# A minibinder for a bacterial nucleoside 2-deoxyribosyltransferase

The target is a bacterial nucleoside 2-deoxyribosyltransferase, an enzyme that moves deoxyribose between nucleobases. The site was a mostly helical surface where leucine, methionine and valine side chains lay among charged ones. A 67-residue minibinder faced it with helices 1 and 3.

Target sequence: MESESNRRRLYFAAPLFCEAELDFNRRARDVLTSTFDVYLPQEEGGLLREMMRDGVPAQDAARLVFQRDLEALRTCSVLLISLDGRTIDEGAAVELGFAYALGKPCYGLQTDARRMLPIGNNPMIDCALRRVFRSLEELRSWAQSGGD

Starting binder: SNPYKSVLKRLKRKVAEKLAEGGDDGVSPEEMKARLKKFQKAMRKAEKTGSDRDAVKALEAAEEIIN

This is the structural model for those sequences.
Amino acid sequence: MESESNRRRLYFAAPLFCEAELDFNRRARDVLTSTFDVYLPQEEGGLLREMMRDGVPAQDAARLVFQRDLEALRTCSVLLISLDGRTIDEGAAVELGFAYALGKPCYGLQTDARRMLPIGNNPMIDCALRRVFRSLEELRSWAQSGGD
Amino acid sequence: SNPYKSVLKRLKRKVAEKLAEGGDDGVSPEEMKARLKKFQKAMRKAEKTGSDRDAVKALEAAEEIIN
Repeated sequence: MESESNRRRLYFAAPLFCEAELDFNRRARDVLTSTFDVYLPQEEGGLLREMMRDGVPAQDAARLVFQRDLEALRTCSVLLISLDGRTIDEGAAVELGFAYALGKPCYGLQTDARRMLPIGNNPMIDCALRRVFRSLEELRSWAQSGGD
Repeated sequence: SNPYKSVLKRLKRKVAEKLAEGGDDGVSPEEMKARLKKFQKAMRKAEKTGSDRDAVKALEAAEEIIN
């Protein structure tokens, strides 16, 4: 069995503004860990948050968070975006744009039925995606088959 | 000037506070010495250049010591 050091790095772009989103993102990460080393932005930046509580200007900390996430995008092998919600998260959409322009394979996860329209999502998002998974079960099957 | 000056100062303080607590995790003295050397090098470069990448490297090196 190959070690965890051989797993490709996956950037998970998703909304992270409520407990339901945070919990869902962890569940999606858990589905992927057999194949991928998952970069989950919500779990990065504990030290920076502590520093902000201690008086570092939020603007200065935000600049560093942005640059750290951008470095993770530059070094990842694949991007997965969560498309769930009444609107697609604007930060996640920007991250998708960066990853696509950098030549990274990009995939979507859309479990939210509210926006499953015949025309699909905004073309700037849909056309950047190689495939959109409709459930965590589909995502798991893709990851277990090698995540290609 | 360096846009990360205030953040880098705080990083130095946080690392110093962690080291003053002593070796309370499972990290060997040799490993901690290596992490500190890496952090000091990354910090000097970030202070000199003010670049985004160097500041991220200094942050990451600090996290290896603190987390």

Every structure, and every gain, loss or tie described here, was computed rather than measured.

## The surface around target Leu47

The first variant carried Glu63→Gln in binder helix 3, where the glutamate had packed on target Leu47 and formed a salt bridge with target Arg68. Predicted binding was essentially unchanged, and the starting design was kept. The glutamine only brushed target Glu44 and Leu47, suggesting that this salt bridge had contributed little.

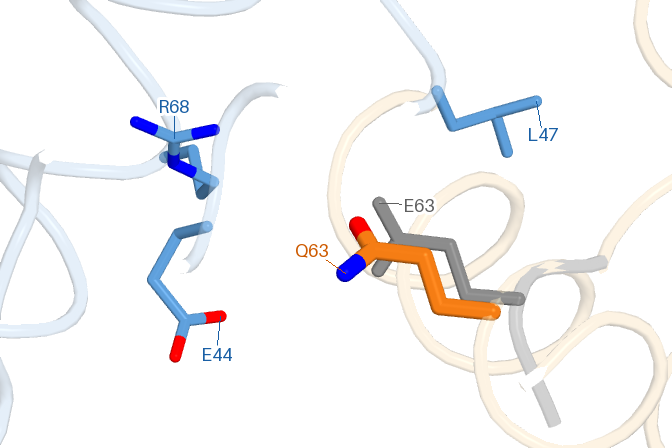
Glu63→Gln near target Glu44, Leu47 and Arg68, with the old side chain in gray, the new one in orange and target residues in blue. Only one of the repeated predictions is pictured each time, with dashes for its possible hydrogen bonds; the text goes by what most predictions agree on, which may be fewer bonds.

Next came Arg10→Trp in helix 1, with Asp52→Pro and Lys57→Arg in helix 3. Arg10 had rested on target Met51, Asp54 and Val56, hydrogen bonding to the Asp54 backbone. Asp52 had paired with target Arg63 and hydrogen bonded to target Gln67, while Lys57 had no lasting contact. The variant outperformed the start in silico and became the best design so far. Trp10 covered the arginine's patch, extended to target Leu47 and Glu50, and hydrogen bonded to Asp54. Pro52 lay against Gln67, and binder Arg57 and Arg53 paired with target Glu71. A broad indole ring with a hydrogen bond donor plausibly suited the greasy, acid-rimmed patch, though any of the three replacements could have contributed.

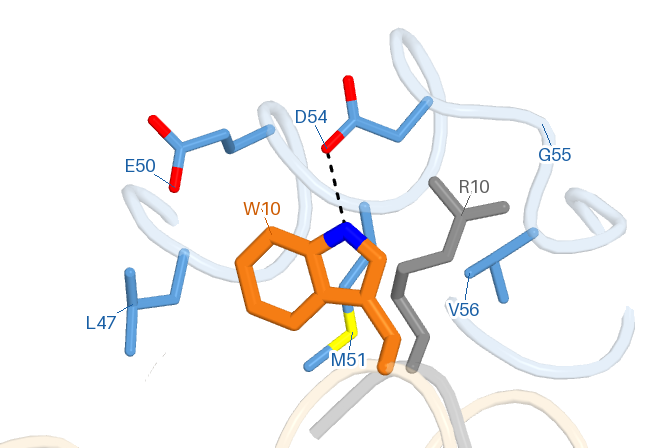
Arg10→Trp among target Leu47, Glu50, Met51, Asp54 and Val56.

On that design, Glu63→Leu again replaced the glutamate touching target Leu47 and Arg68. Predicted binding improved, and the leucine was carried forward. It merely grazed Arg68, which now paired with binder Glu60, while binder Arg53 settled against target Arg74. The leucine's own contacts did not explain the gain; it may have steadied helix 3 or let its neighbours sit better.

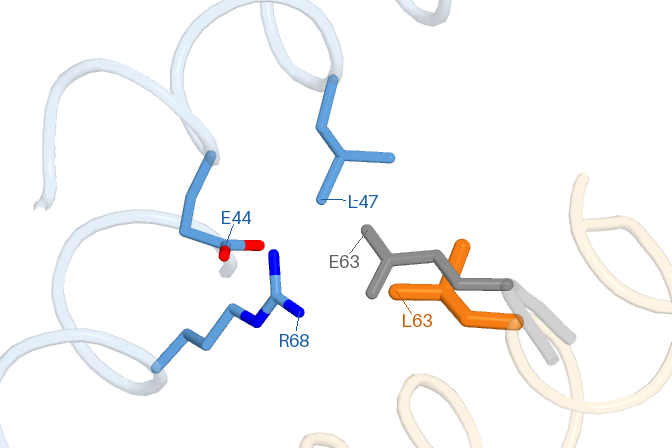
Glu63→Leu beside target Glu44, Leu47 and Arg68.

## Helix 3 against target Gln67, Arg68 and Glu71

Tyr4→Thr, Val56→Ser and Glu60→Arg were tried together. Binder Tyr4 had leaned on target Arg63, binder Val56 on target Gln67, Arg68 and Glu71, and Glu60 had paired with Arg68. This variant underperformed the best design so far by a wide margin in silico. Thr4 made no stable contact, Ser56 touched only Gln67, and Arg60 hardly reached Glu71. Lost packing and a positive charge near Arg68 were both plausible causes.

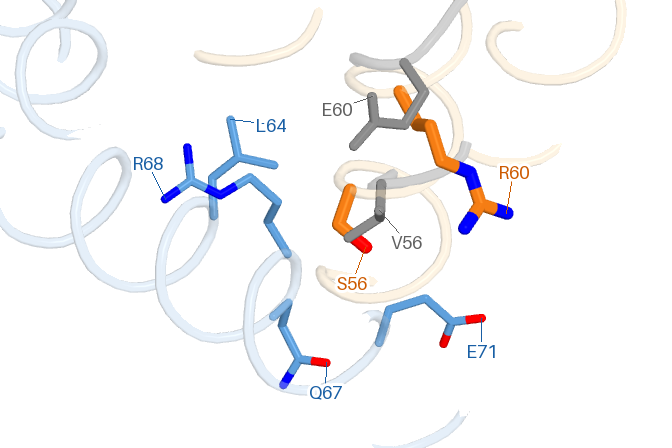
Val56→Ser and Glu60→Arg facing target Leu64, Gln67, Arg68 and Glu71.

Another variant combined Arg53→Ala, Val56→Leu, Glu60→Met and Leu63→Phe. Arg53 had paired with target Glu71 and lain against target Arg74, despite their like charges. Binder Val56 and Glu60 had held the contacts just described, and Leu63 had skimmed target Arg68. Predicted binding fell sharply. Ala53 and Met60 had no steady partners, and Leu56 lost target Gln67. Phe63 reached target Leu47, but this apparently could not offset the lost salt bridges and altered packing.

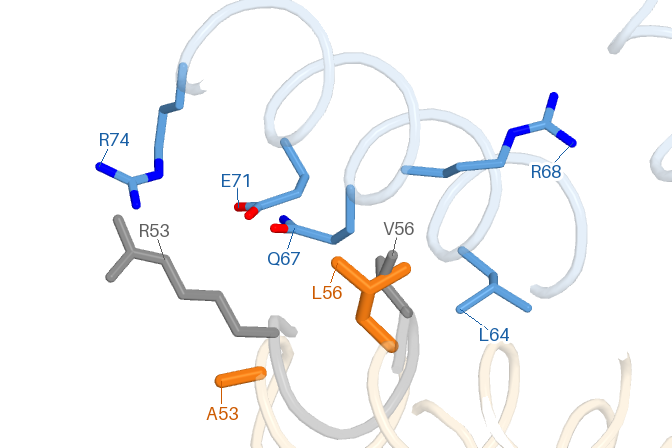
Val56→Leu and Arg53→Ala near target Gln67, Arg68, Glu71 and Arg74.

## Target Leu64 and the acidic rim

The replacements Tyr4→Asp, Val7→Phe, Lys14→His and Leu59→Arg spanned both binding helices. Tyr4 had touched target Arg63, and Val7 target Met51, Asp60 and Leu64. Lys14 had formed salt bridges with target Glu50 and Asp54, while Leu59 had nestled against target Leu47, Leu64 and Arg68. The variant greatly underperformed in silico. It could not be placed reliably on the target, so its contacts were unknown. An arginine among leucines and beside Arg68 was one likely liability.

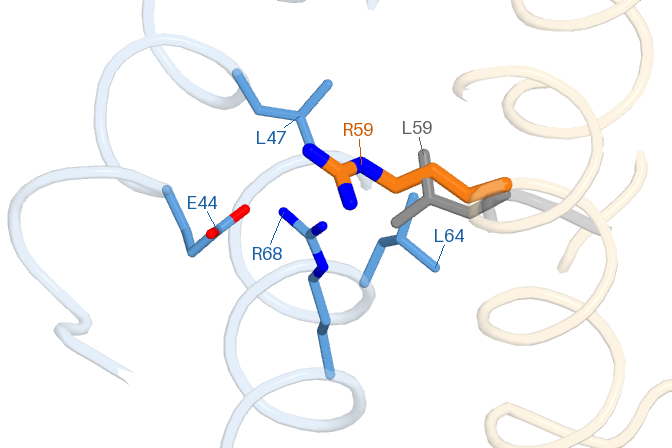
Leu59→Arg near target Leu47, Leu64 and Arg68, with the variant laid onto the earlier design's pose.

Ser6→Arg, Lys14→Arg and Leu59→Val followed. Ser6 had hydrogen bonded to target Asp60, Lys14 had bridged target Glu50 and Asp54, and Leu59 had touched target Leu47, Leu64 and Arg68. Predicted binding was reduced. Arg6 paired with Asp60 and packed on target Pro57, but Arg14 kept only Glu50 and Val59 only Leu64. The shorter valine probably left hydrophobic surface uncovered, although its effect was not isolated.

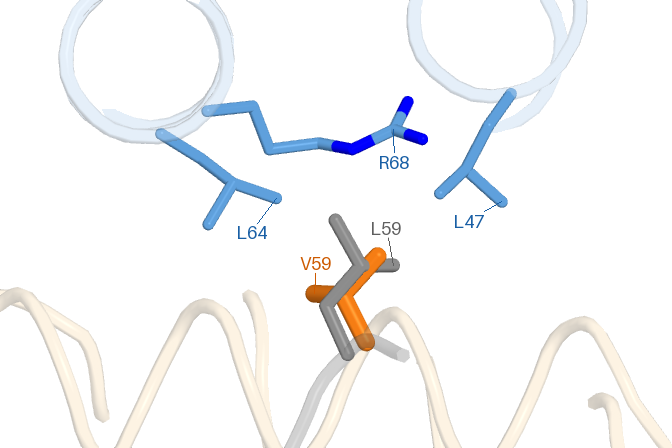
Leu59→Val beside target Leu47, Leu64 and Arg68.

A further variant carried Tyr4→Ile, Ser6→Ala, Arg13→His and Glu60→Asp. These binder residues had, respectively, packed on target Arg63, hydrogen bonded to target Asp60, brushed target Asp54 and paired with target Arg68. The result was a large drop in predicted binding. Ile4 and His13 had no steady contacts, and Ala6 barely reached the target. The new aspartate kept the salt bridge, yet binder Leu59 came off Arg68 and binder Val7 off target Met51. Preserving that charge pair was apparently not enough when the surrounding packing loosened.

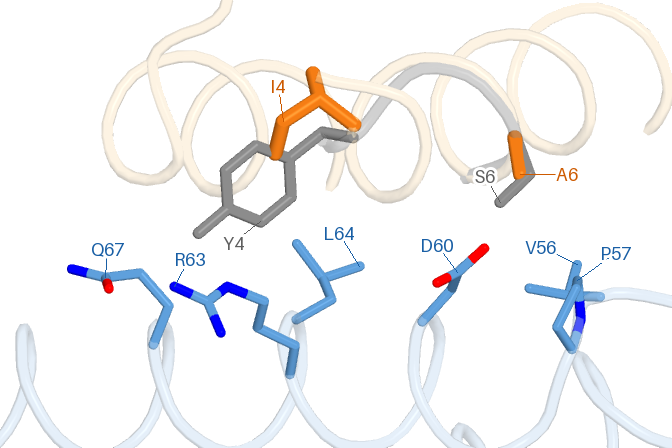
Ser6→Ala and Tyr4→Ile near target Pro57, Asp60, Arg63 and Leu64.

Ser6→Lys was then combined with Glu21→Ser and Pro52→Asp. Ser6 had bonded to target Asp60, Glu21 had no regular partner, and Pro52 had rested on target Gln67. Predicted binding stayed about level, and the variant was not adopted. Lys6 packed on target Pro57, Ser21 remained unengaged, and Asp52 both packed against and hydrogen bonded to Gln67. These positions seemed tolerant, unless opposing effects cancelled.

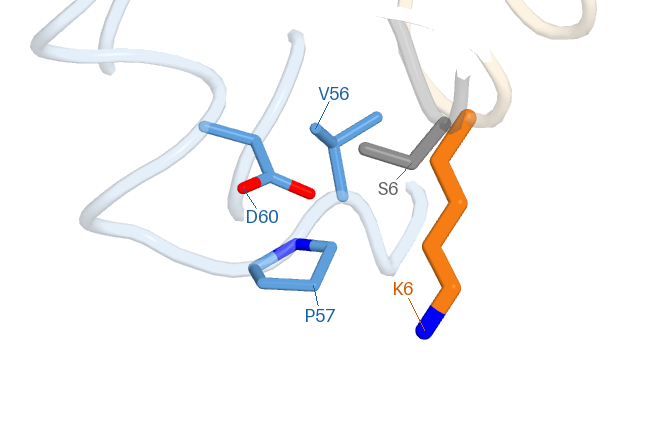
Ser6→Lys near target Val56, Pro57 and Asp60.

The next set was Lys14→Tyr, Ala55→Ile, Leu59→Tyr and Glu60→Arg. Lys14 had paired with target Glu50 and Asp54, and Ala55 had just touched target Leu64. Leu59 had packed on target Leu47, Leu64 and Arg68, with Glu60 also engaging Arg68. In silico, the variant underperformed severely. No dependable pose emerged. Added bulk near Leu64 and the loss of complementary charges could each have disrupted the fit.

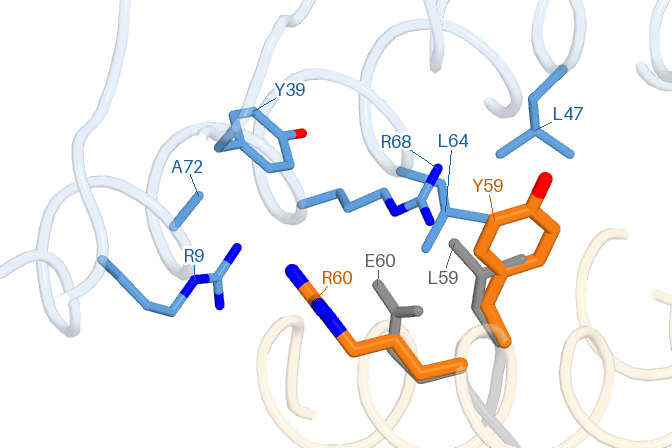
Leu59→Tyr and Glu60→Arg near target Leu47, Leu64 and Arg68, with the variant laid onto the earlier design's pose.

## Target Met51 to Leu64

Ser6→Glu, made alone, replaced the serine bonded to target Asp60. It made no appreciable difference to predicted binding, and the serine stayed. Glu6 lay against target Pro57 and Asp60 without the hydrogen bond. Tolerance of an acid beside an acid suggested an exposed position where that bond mattered little.

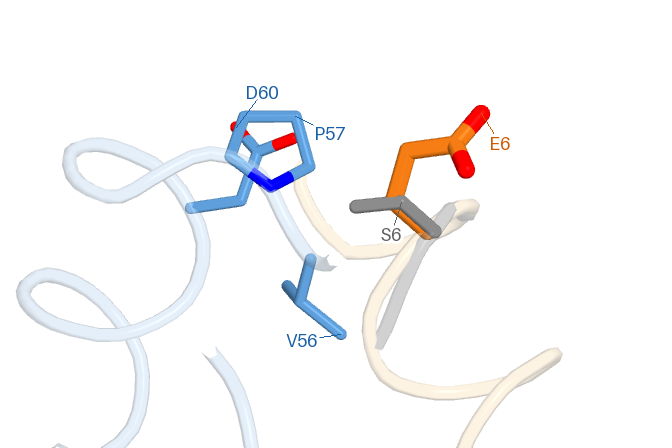
Ser6→Glu beside target Val56, Pro57 and Asp60.

Trp10→Leu exchanged the ring that had covered target Leu47, Glu50, Met51, Asp54 and Val56 and hydrogen bonded to Asp54. Predicted binding was greatly reduced, and the model could not settle on a pose. This single replacement showed that hydrophobicity alone was insufficient. Leucine presumably lacked the reach and hydrogen bond donor that both tryptophan and the original arginine had offered.

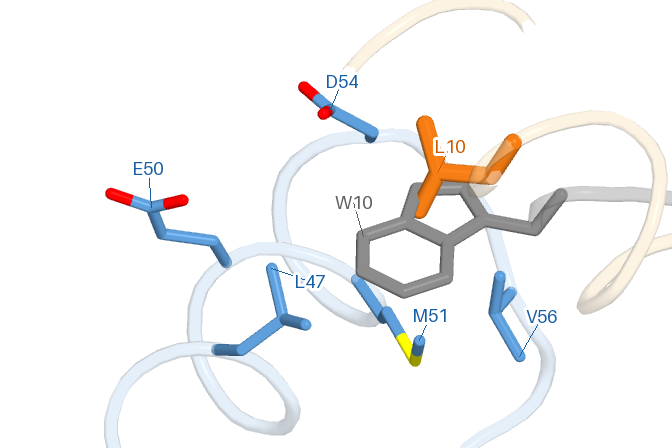
Trp10→Leu among target Leu47, Glu50, Met51, Asp54 and Val56.

Ala55→Phe, Leu59→Ile and Glu60→Met altered the helix 3 residues that had, in turn, grazed target Leu64, packed on target Leu47, Leu64 and Arg68, and paired with Arg68. The variant heavily underperformed the best design so far in silico. Its placement was too uncertain to assign contacts. The phenyl ring may have crowded Leu64, isoleucine may have fitted less well than leucine, and methionine could not supply a salt bridge.

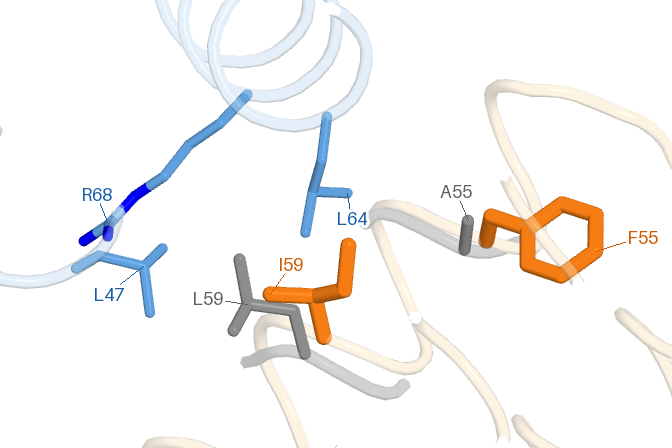
Leu59→Ile and Ala55→Phe near target Leu47, Leu64 and Arg68.

Ser6→Pro, Leu11→Met and Glu21→Ala in helix 1 were joined by Lys45→Arg in helix 2. Only Ser6 had held a steady contact, its hydrogen bond to target Asp60. Predicted binding improved, and all four replacements passed into the new best design so far. Pro6 packed on Asp60 and Met11 reached target Leu64, while Ala21 and Arg45 made no lasting contact. Binder Tyr4 gained target Gln67 and binder Arg13 bonded to the backbone of target Asp54, though binder Val7 left target Met51. The flexible methionine may have filled space beside Leu64, but no replacement was tested separately.

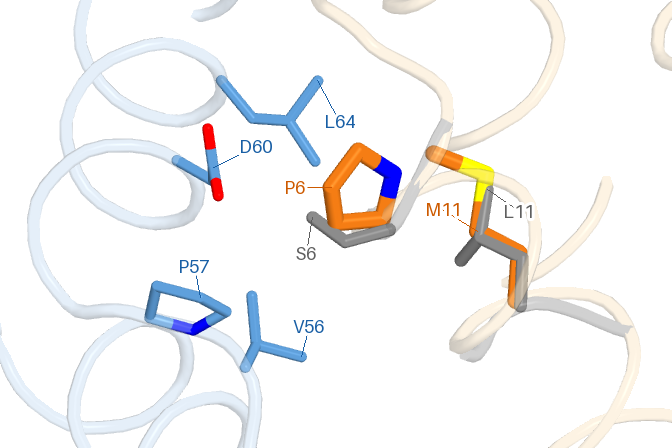
Ser6→Pro and Leu11→Met near target Val56, Pro57, Asp60 and Leu64.

## Target Asp60 to Glu71

Pro6→Asn replaced the proline resting on target Asp60. Predicted binding was about the same, so proline was retained. Asn6 packed on target Pro57 and Asp60 and restored a hydrogen bond to the latter. That bond again seemed to add little, and proline itself appeared unnecessary for the preceding gain.

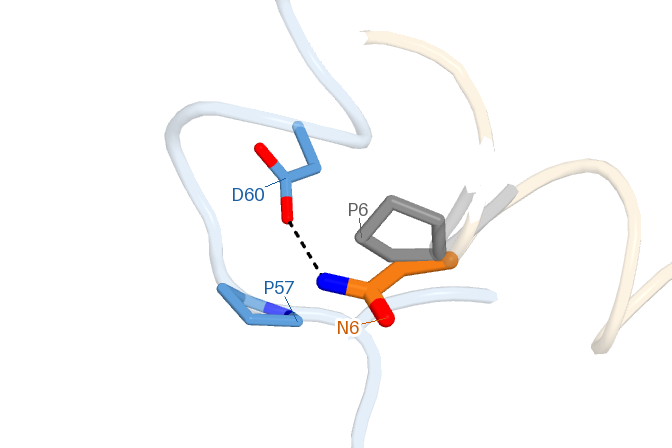
Pro6→Asn beside target Pro57 and Asp60.

Val7→Ile came with Pro52→Asp and Glu60→Asn. Val7 had packed on target Asp60 and Leu64, Pro52 on target Gln67, and Glu60 had paired with target Arg68. A steep decline in predicted binding followed. Ile7 added target Val56, Asp52 still touched Gln67, and Asn60 offered Arg68 only a hydrogen bond. Binder Pro3 and Tyr4 both lost target Arg63, and Tyr4 also lost Gln67. Since Asp52 had been tolerated earlier, the likelier causes were the larger isoleucine shifting helix 1 or the missing charge at binder position 60.

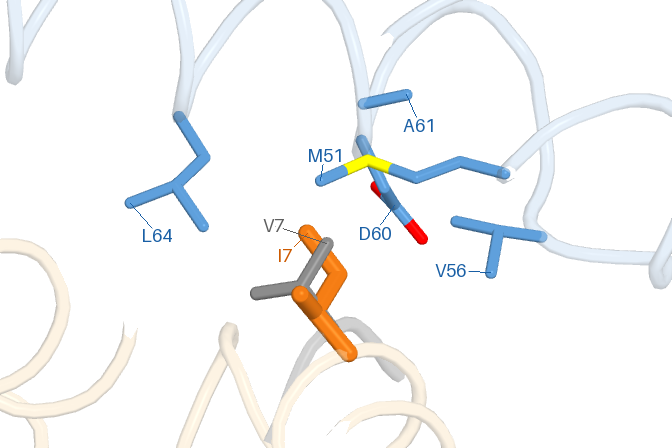
Val7→Ile among target Met51, Val56, Asp60, Ala61 and Leu64.

Val56→Phe enlarged the binder residue seated against target Gln67, Arg68 and Glu71. The variant underperformed markedly in silico. Phe56 kept Arg68 and Glu71 but lost Gln67, and binder Glu60 no longer paired with Arg68, although binder Arg57 paired with Glu71. Together with the serine and leucine variants, this suggested a spot closely fitted to valine's size and shape.

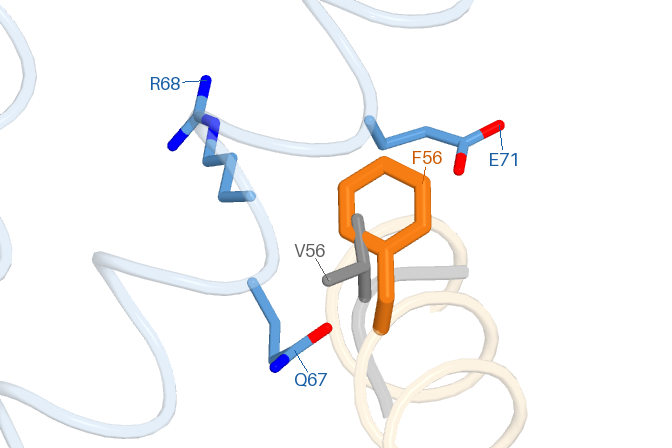
Val56→Phe against target Gln67, Arg68 and Glu71.

## The resulting interface

The best design overall was the variant that introduced Ser6→Pro, Leu11→Met, Glu21→Ala and Lys45→Arg, having inherited Arg10→Trp, Asp52→Pro, Lys57→Arg and Glu63→Leu. It far outperformed the starting design in silico, and its interface was modelled with confidence.

Final binder: SNPYKPVLKWMKRKVAEKLAAGGDDGVSPEEMKARLKKFQKAMRRAEKTGSPRDAVRALEAALEIIN

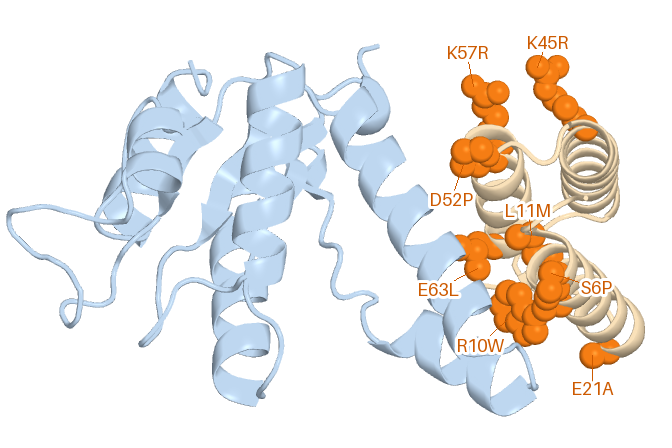
The whole final complex, with the target in pale blue, the binder in pale orange and side chains that differ from the start as orange spheres.

## What the predictions favored

On binder helix 1, the predictions favored tryptophan at position 10, covering the patch around target Met51 and hydrogen bonding to target Asp54. Around it, the best design had Lys14 paired with target Glu50 and Asp54, Val7 and Met11 on target Leu64, and Tyr4 on target Arg63 and Gln67.

On helix 3, they favored a compact valine at position 56, Leu59 against target Leu47 and Leu64, and charges complementing the target: Glu60 for Arg68 and Arg53 for Glu71. Leucine was preferred over glutamate at binder position 63. Support for binder positions 4, 7, 11, 14, 53, 59 and 60 came only from combined replacements, so it was less certain. Binder position 6 accepted varied side chains, and position 52 appeared to take proline or aspartate.

The clearest things to avoid for predicted binding were shrinking binder Trp10 to leucine and putting a bulky ring at binder position 56. More tentatively, the predictions disfavored enlarging binder Ala55, reshaping Leu59, and removing or reversing the negative charge facing target Arg68.